# A nanobody against the UPF0125 protein CMF25_04780

The target was the UPF0125 protein CMF25_04780 from Gammaproteobacteria.

Target sequence: MMKIEVVYALPDEQTLLSVEVPEKCSVLDGVKMSGILERYPELDGEALSVGIFSQAVRKPEDAWLNEGDRIEIYRPLIKDPKAERKKRAAAKAKEAESKAKSDD

Starting nanobody, numbered sequentially along its chain: QVQLVESGGGLVQPGGSLRLSCAASRSLEDFAAVGWYRQAPGKERESVASHLRYALPLYADSVKGRFTISRDNAKNTVYLQMNSLKPEDTAVYYCTTLARGSFEDSWGQGTQVTVSS

Modelled complex:
Amino acid sequence: MMKIEVVYALPDEQTLLSVEVPEKCSVLDGVKMSGILERYPELDGEALSVGIFSQAVRKPEDAWLNEGDRIEIYRPLIKDPKAERKKRAAAKAKEAESKAKSDD
Amino acid sequence: QVQLVESGGGLVQPGGSLRLSCAASRSLEDFAAVGWYRQAPGKERESVASHLRYALPLYADSVKGRFTISRDNAKNTVYLQMNSLKPEDTAVYYCTTLARGSFEDSWGQGTQVTVSS
Repeated sequence: MMKIEVVYALPDEQTLLSVEVPEKCSVLDGVKMSGILERYPELDGEALSVGIFSQAVRKPEDAWLNEGDRIEIYRPLIKDPKAERKKRAAAKAKEAESKAKSDD
Repeated sequence: QVQLVESGGGLVQPGGSLRLSCAASRSLEDFAAVGWYRQAPGKERESVASHLRYALPLYADSVKGRFTISRDNAKNTVYLQMNSLKPEDTAVYYCTTLARGSFEDSWGQGTQVTVSS
């Protein structure tokens, strides 16, 4: 077992987790074993942007961790903020509609 | 394209200090991360310091407590303050940046640091 870290930082919140992983562990598996994906639903384990020491890891499923590595999870870019706002508004409207039906 | 220009290298005695500067051609807010690497003659290039946006800096064990990475967003400049320099710190130091979105890395040409009596 070796000790690694995983960090995800937002403008007003940083999460840094320490996790023990097998001696042969991929970057992606290290992220999954840390539990950080469960804390941040905006992170997609199948489309992560990650790096180590400010160097991107293009295929985290095929890159191996070393003792003491810190995996950096980079924030997803919001490519279309208006479209994302529409999606959240639609989801909220659907949720409110479902609640009204349940109350019947 | 990002242009990175390092400066501040030179010859210094053991125990001395230097501050390296890295002037970027774009706003530092365009980068997901900035960092410093170094390469000594005949050795592999190694990590020195990393500053992920919004996170605390990370340092290689060999420089922890002696080196400090910082940035000045108004001047688009990344710094490496190097204190208590040792002969084993002799290397070419490279500034690096990682672009937001594309995650394409950029490297400067490097600045020589020589620690010798």

All structures and binding effects here were computed rather than measured.

## CDR2 and its neighbouring loops

Let's begin with A55Y, which was predicted to weaken binding greatly. In the parent sequence, the best design so far, this CDR2 alanine only grazed the target's V7, A9 and Q14. The variant could not be placed reliably on the target, so there were no new contacts to explain the loss.

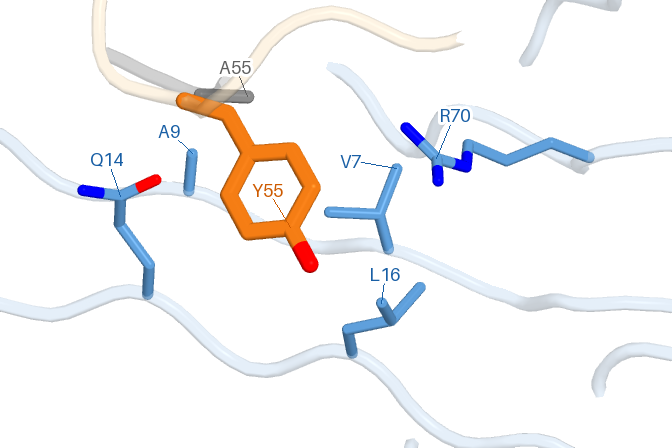
A55Y near target V7, A9, Q14, L16 and R70, with the old side chain gray, the new one orange and target residues blue. In every panel, a dashed line is a polar contact in that particular model; a bond that most other predictions lack is treated as absent in the text.

The variant combining A55I, G101R and D105W was also expected to bind far more weakly than the parent. Besides A55, it replaced two CDR3 residues that had brushed the target, G101 at L77 and D105 at Q55. Again no dependable binding position emerged, and none of the three larger side chains could be singled out.

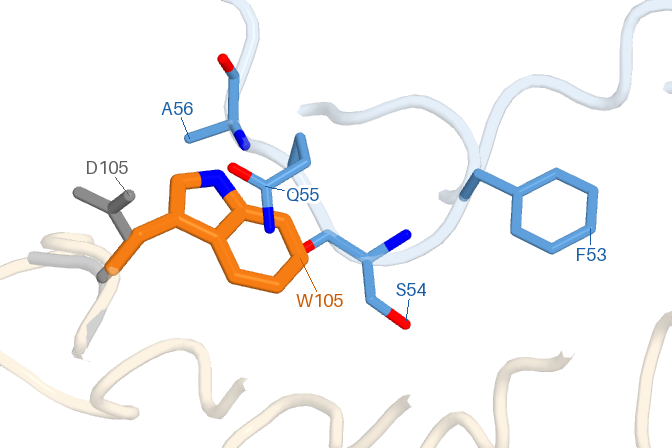
D105W, laid onto the parent's pose, with target F53, S54, Q55 and A56.

A33S left the predicted hold on the target about as it was. The CDR1 alanine had rested against target S54, and serine kept that contact while adding a hydrogen bond. The binder's S50, however, lost its bond to the S54 backbone, so the two effects may have cancelled.

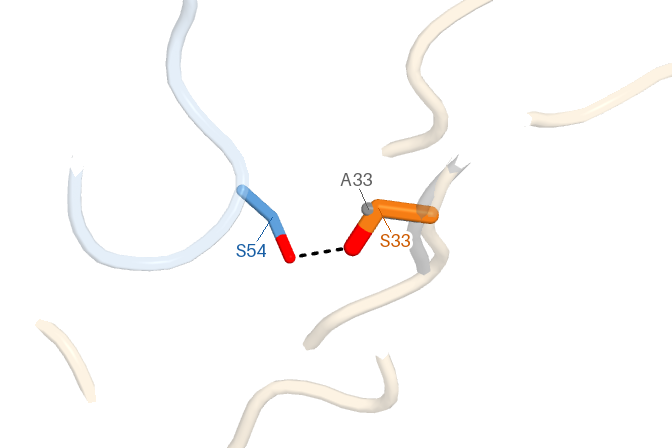
A33S beside target S54.

Next came Y59Q, which made little difference to predicted binding. Tyrosine and glutamine alike only skimmed target F53 from this CDR2 position, suggesting that the ring contributed little. Elsewhere, the binder's A60 met F53 and its R53 approached the similarly charged target R75. The starting sequence remained the parent.

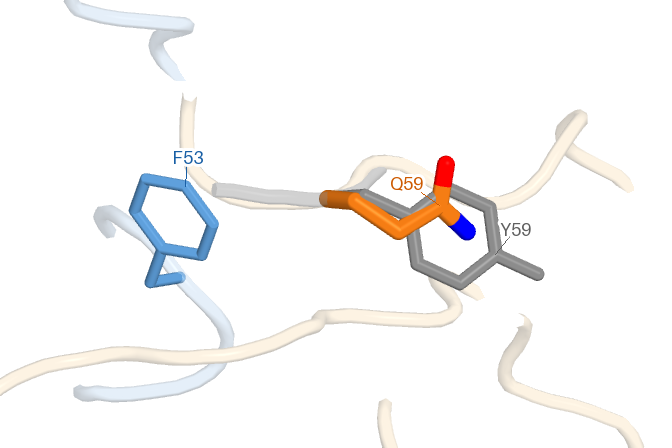
Y59Q near target F53.

## CDR3 and the target loop around Q55

The D105N variant was predicted to bind far more strongly and became the parent. Where aspartate had scarcely reached target Q55, asparagine lay against it and hydrogen-bonded to the backbone of target S54 and A56. An amide can donate hydrogen bonds to backbone carbonyls, which a charged carboxylate cannot, and that probably explains the gain.

The surrounding contacts shifted too. The binder's A33 gained target Y74, and its R100 settled against L77, close to the positive R75. Binder Y37 lost its close fit against Q55, as did F103 against Y74.

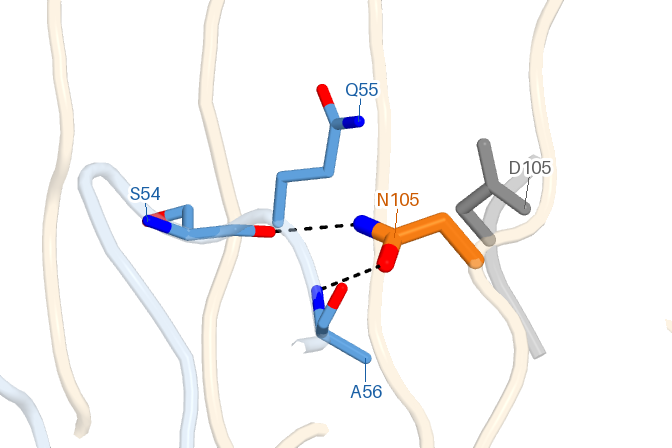
D105N with target S54, Q55 and A56.

With F103V, the modelled grip stayed much the same, and the change was not kept. The CDR3 phenylalanine had leaned on target S49, whereas valine made only glancing contact with A56 and R58. The ring seemed dispensable.

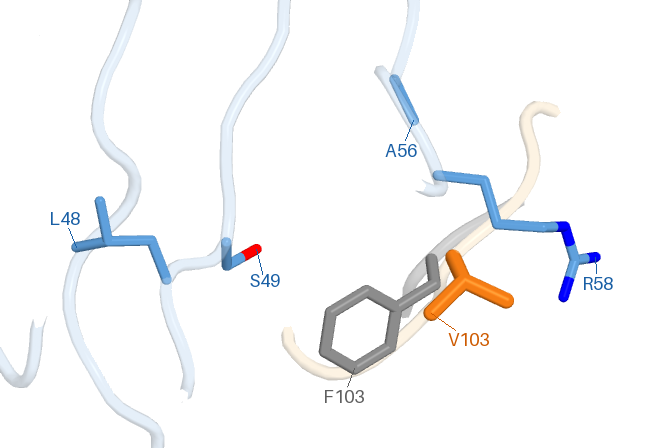
F103V near target L48, S49, A56 and R58.

## CDR2 beside target F53 and E72

Consider S50I, which was predicted to hurt binding badly. This CDR2 serine had sat against target F53 and hydrogen-bonded to E72 and to both the side chain and backbone of S54. The variant yielded no trustworthy complex. Isoleucine lacks the hydroxyl and is bulkier, so it probably both broke this polar network and crowded the site.

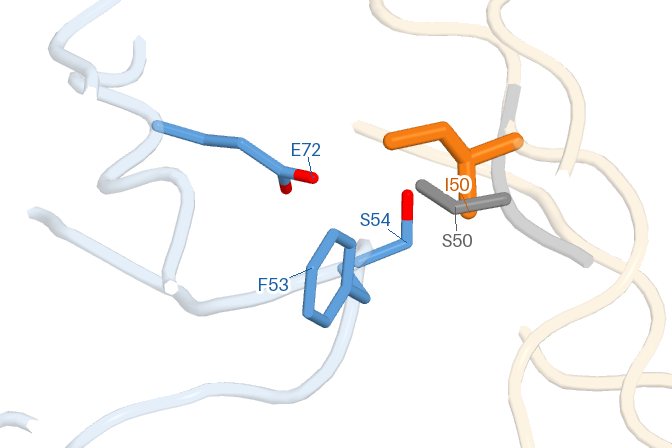
S50I with target F53, S54 and E72.

The L52E variant was expected to bind more weakly than the parent. Leucine had lain against target E72, and although glutamate touched both E72 and Y74, it brought two negative charges together. That repulsion was the likely cost. The binder's F103 also came away from target S49.

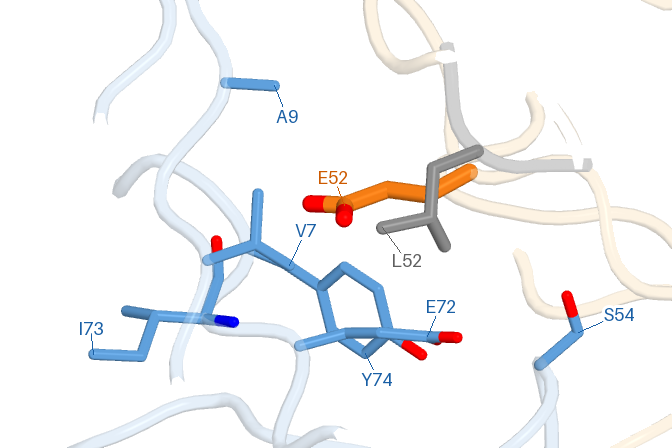
L52E among target V7, A9, S54, E72, I73 and Y74.

Y59K loosened the predicted hold. The tyrosine's faint contact with target F53 gave way to an equally faint one with R70. Meanwhile, binder L58 lost target F53, and binder Y54 lost A9 while gaining R75. Since glutamine had been tolerated here, the positive charge near R70 may have unsettled CDR2, though the contact was too slight to be sure.

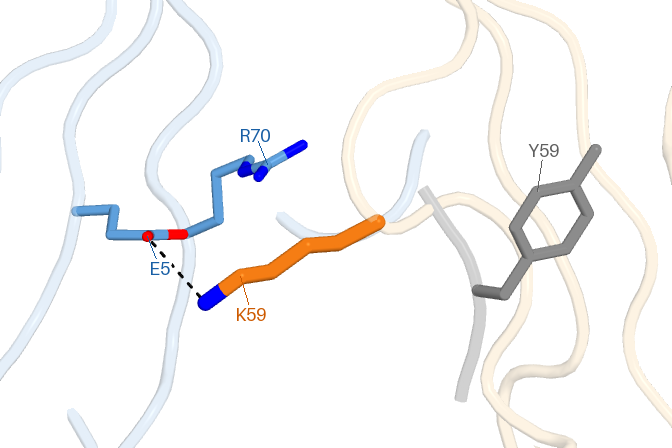
Y59K with target E5 and R70, the old binder laid onto the new pose.

## CDR1 and the edges of the site

A33S came up again, now alongside N105, and did not appreciably alter predicted binding. Serine kept the alanine's contacts with target S54 and Y74 and added a hydrogen bond to S54, while binder Y54 picked up R75. No bond was lost this time, so the new one was apparently worth little, perhaps because it merely replaced a bond to water.

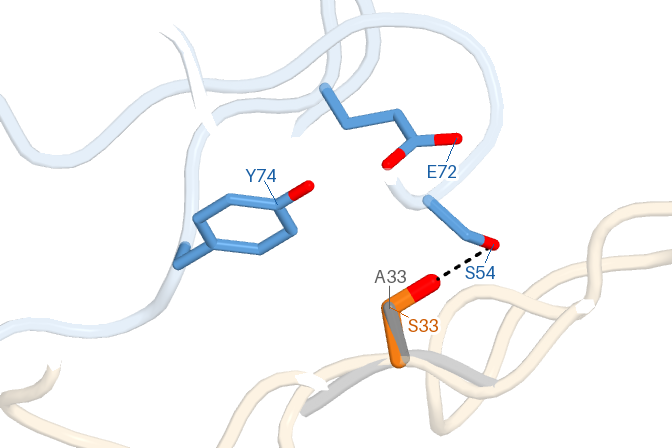
A33S with target S54, E72 and Y74.

A variant carrying A32N, V34A and A55G was expected to bind on par with the parent. In CDR1, N32 still rested on target Y74, and A34 kept its hydrogen bond to S54, a backbone interaction that needs no particular side chain. Glycine gave up the alanine's slight touch on target A9, while neighbouring binder L56 gained Q14. The changes were not retained, and small opposing effects could have been hidden among them.

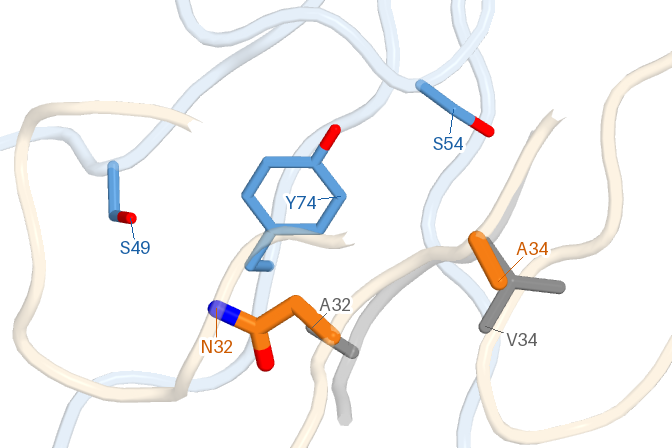
A32N and V34A with target S49, S54 and Y74.

G101L left the modelled hold looser. Leucine at this CDR3 position made no more of target L77 than glycine had, and the adjacent R100 withdrew from both L77 and R75. Glycine may have allowed a backbone shape that positioned R100. New contacts from binder Y37 and T96 to target Q55, and from F103 to A56, evidently did not compensate.

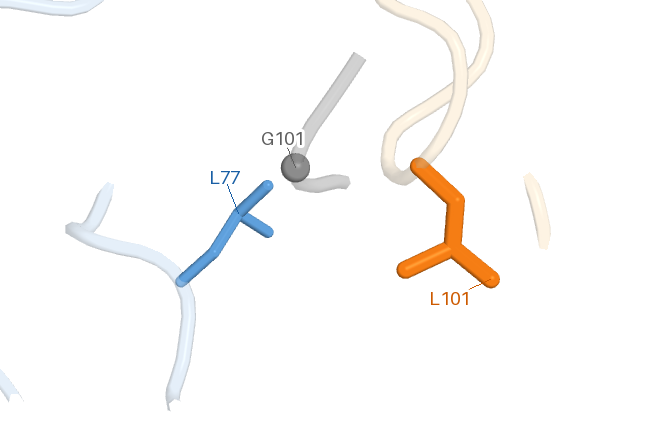
G101L near target L77.

## The tip of CDR2

Now take Y54R, which was predicted to reduce binding sharply. The tyrosine had spread across target A9, L10 and P11, with its backbone hydrogen-bonded to Q14. Arginine retained only the P11 contact. A flexible, charged chain was probably a poor substitute for a flat ring on this nonpolar patch.

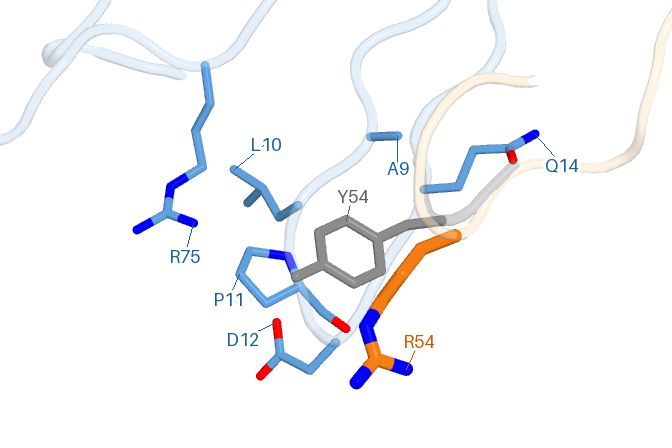
Y54R with target A9, L10, P11, D12, Q14 and R75.

The A55Y variant, made this time from the D105N parent, was predicted to bind more strongly and was carried forward. Alanine had just reached target A9, whereas tyrosine lay against V7, A9 and Q14, covering more of the strand surface.

The same change had been very damaging in the starting sequence, which differed only at position 105. Perhaps N105 anchored the complex well enough for the ring to settle, although the contacts did not establish that.

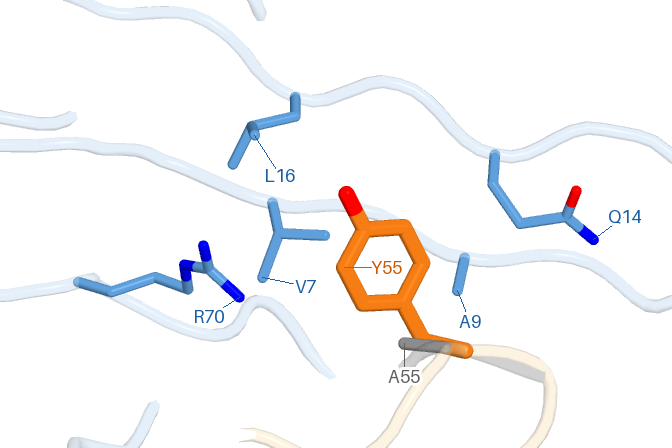
A55Y with target V7, A9, Q14, L16 and R70.

Y54L left the predicted grip much looser than that of the new parent. Like arginine, leucine kept target P11 but lost A9, L10 and the backbone bond to Q14. Being hydrophobic was apparently not enough without the tyrosine's reach and shape.

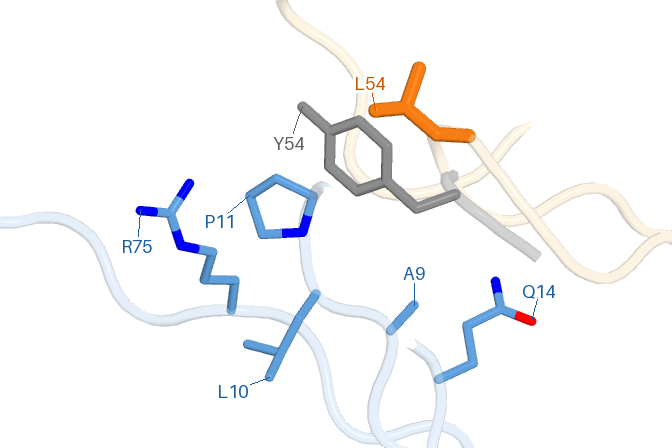
Y54L with target A9, L10, P11, Q14 and R75.

Then came Y54S, which also lowered predicted binding, though less severely. Serine kept none of the tyrosine's interactions and made no lasting contact of its own, presumably being too short to cover the patch. The contacts did not explain why it cost less than arginine or leucine.

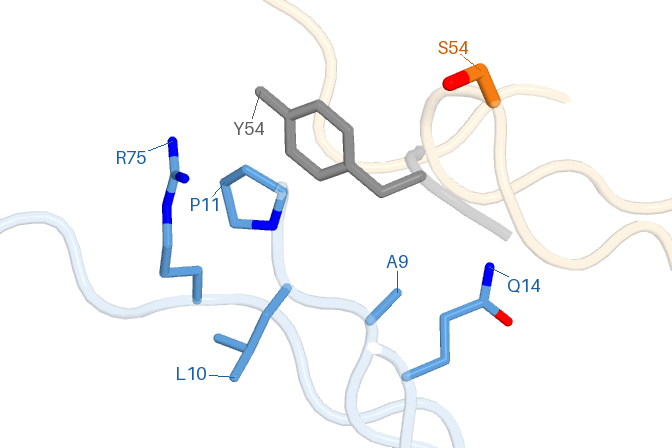
Y54S with target A9, L10, P11, Q14 and R75.

## The CDR1 and CDR3 flanks

The variant with F31L, V34S and F103P was expected to bind more strongly than the parent, and all three changes were kept. In CDR1, L31 brushed target R75 where phenylalanine had made no stable contact, and S34 preserved the backbone bond to S54. In CDR3, proline exchanged the ring's contact with target S49 for light touches on A56 and R58.

The clearer gains lay elsewhere. Binder D30 formed a salt bridge with target R75, and the backbone of H51 hydrogen-bonded to S54, although binder R53 also drew near the positive R75. The changes may have repositioned the loops, but no single one could be credited.

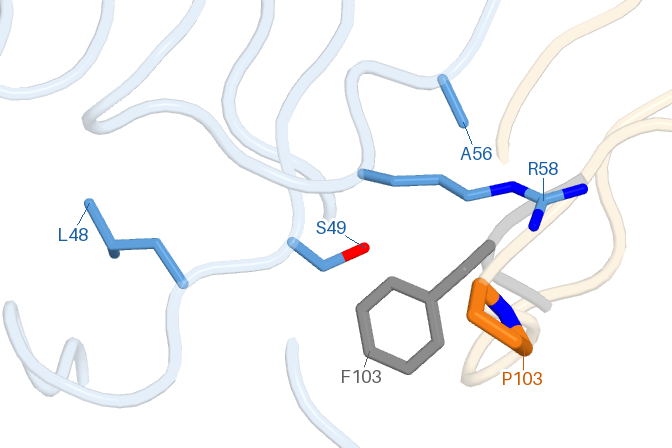
F103P near target L48, S49, A56 and R58.

## What the target wants from a binder

That variant was the best overall. It carried F31L, V34S, A55Y, F103P and D105N, had a confidently modelled interface, and was predicted to bind far more strongly than the starting nanobody.

Final sequence: QVQLVESGGGLVQPGGSLRLSCAASRSLEDLAASGWYRQAPGKERESVASHLRYYLPLYADSVKGRFTISRDNAKNTVYLQMNSLKPEDTAVYYCTTLARGSPENSWGQGTQVTVSS

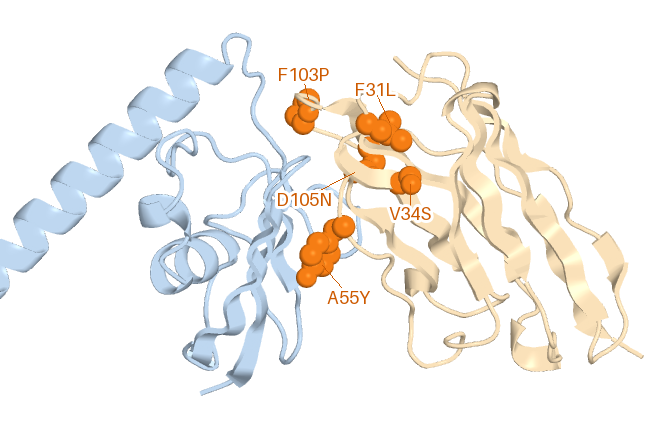
The final complex, with the target pale blue, the binder pale orange and side chains that differ from the start as orange spheres.

The predictions favored precise hydrogen bonding to the target loop from F53 to A56. The binder supplied it through a small hydroxyl at 50 and a neutral amide at 105, supported by Y37 and the backbone at 34 and 51. On the patch formed by target V7, A9, L10, P11 and Q14, they favored tyrosine at binder position 54 and, with N105 present, at 55 too.

Leucine was preferred to an acid at binder position 52, and glycine to leucine at 101. In the final model, binder D30 and E104 paired with target R75 and R58, though neither acid was tested directly. Binder positions 32 to 34 accepted the modest substitutions tried, and 103 did not need a ring.

The predictions argued against a bulky nonpolar residue at binder position 50, a negative charge facing target E72, lysine at 59 near target R70, and giving up the tyrosine at 54.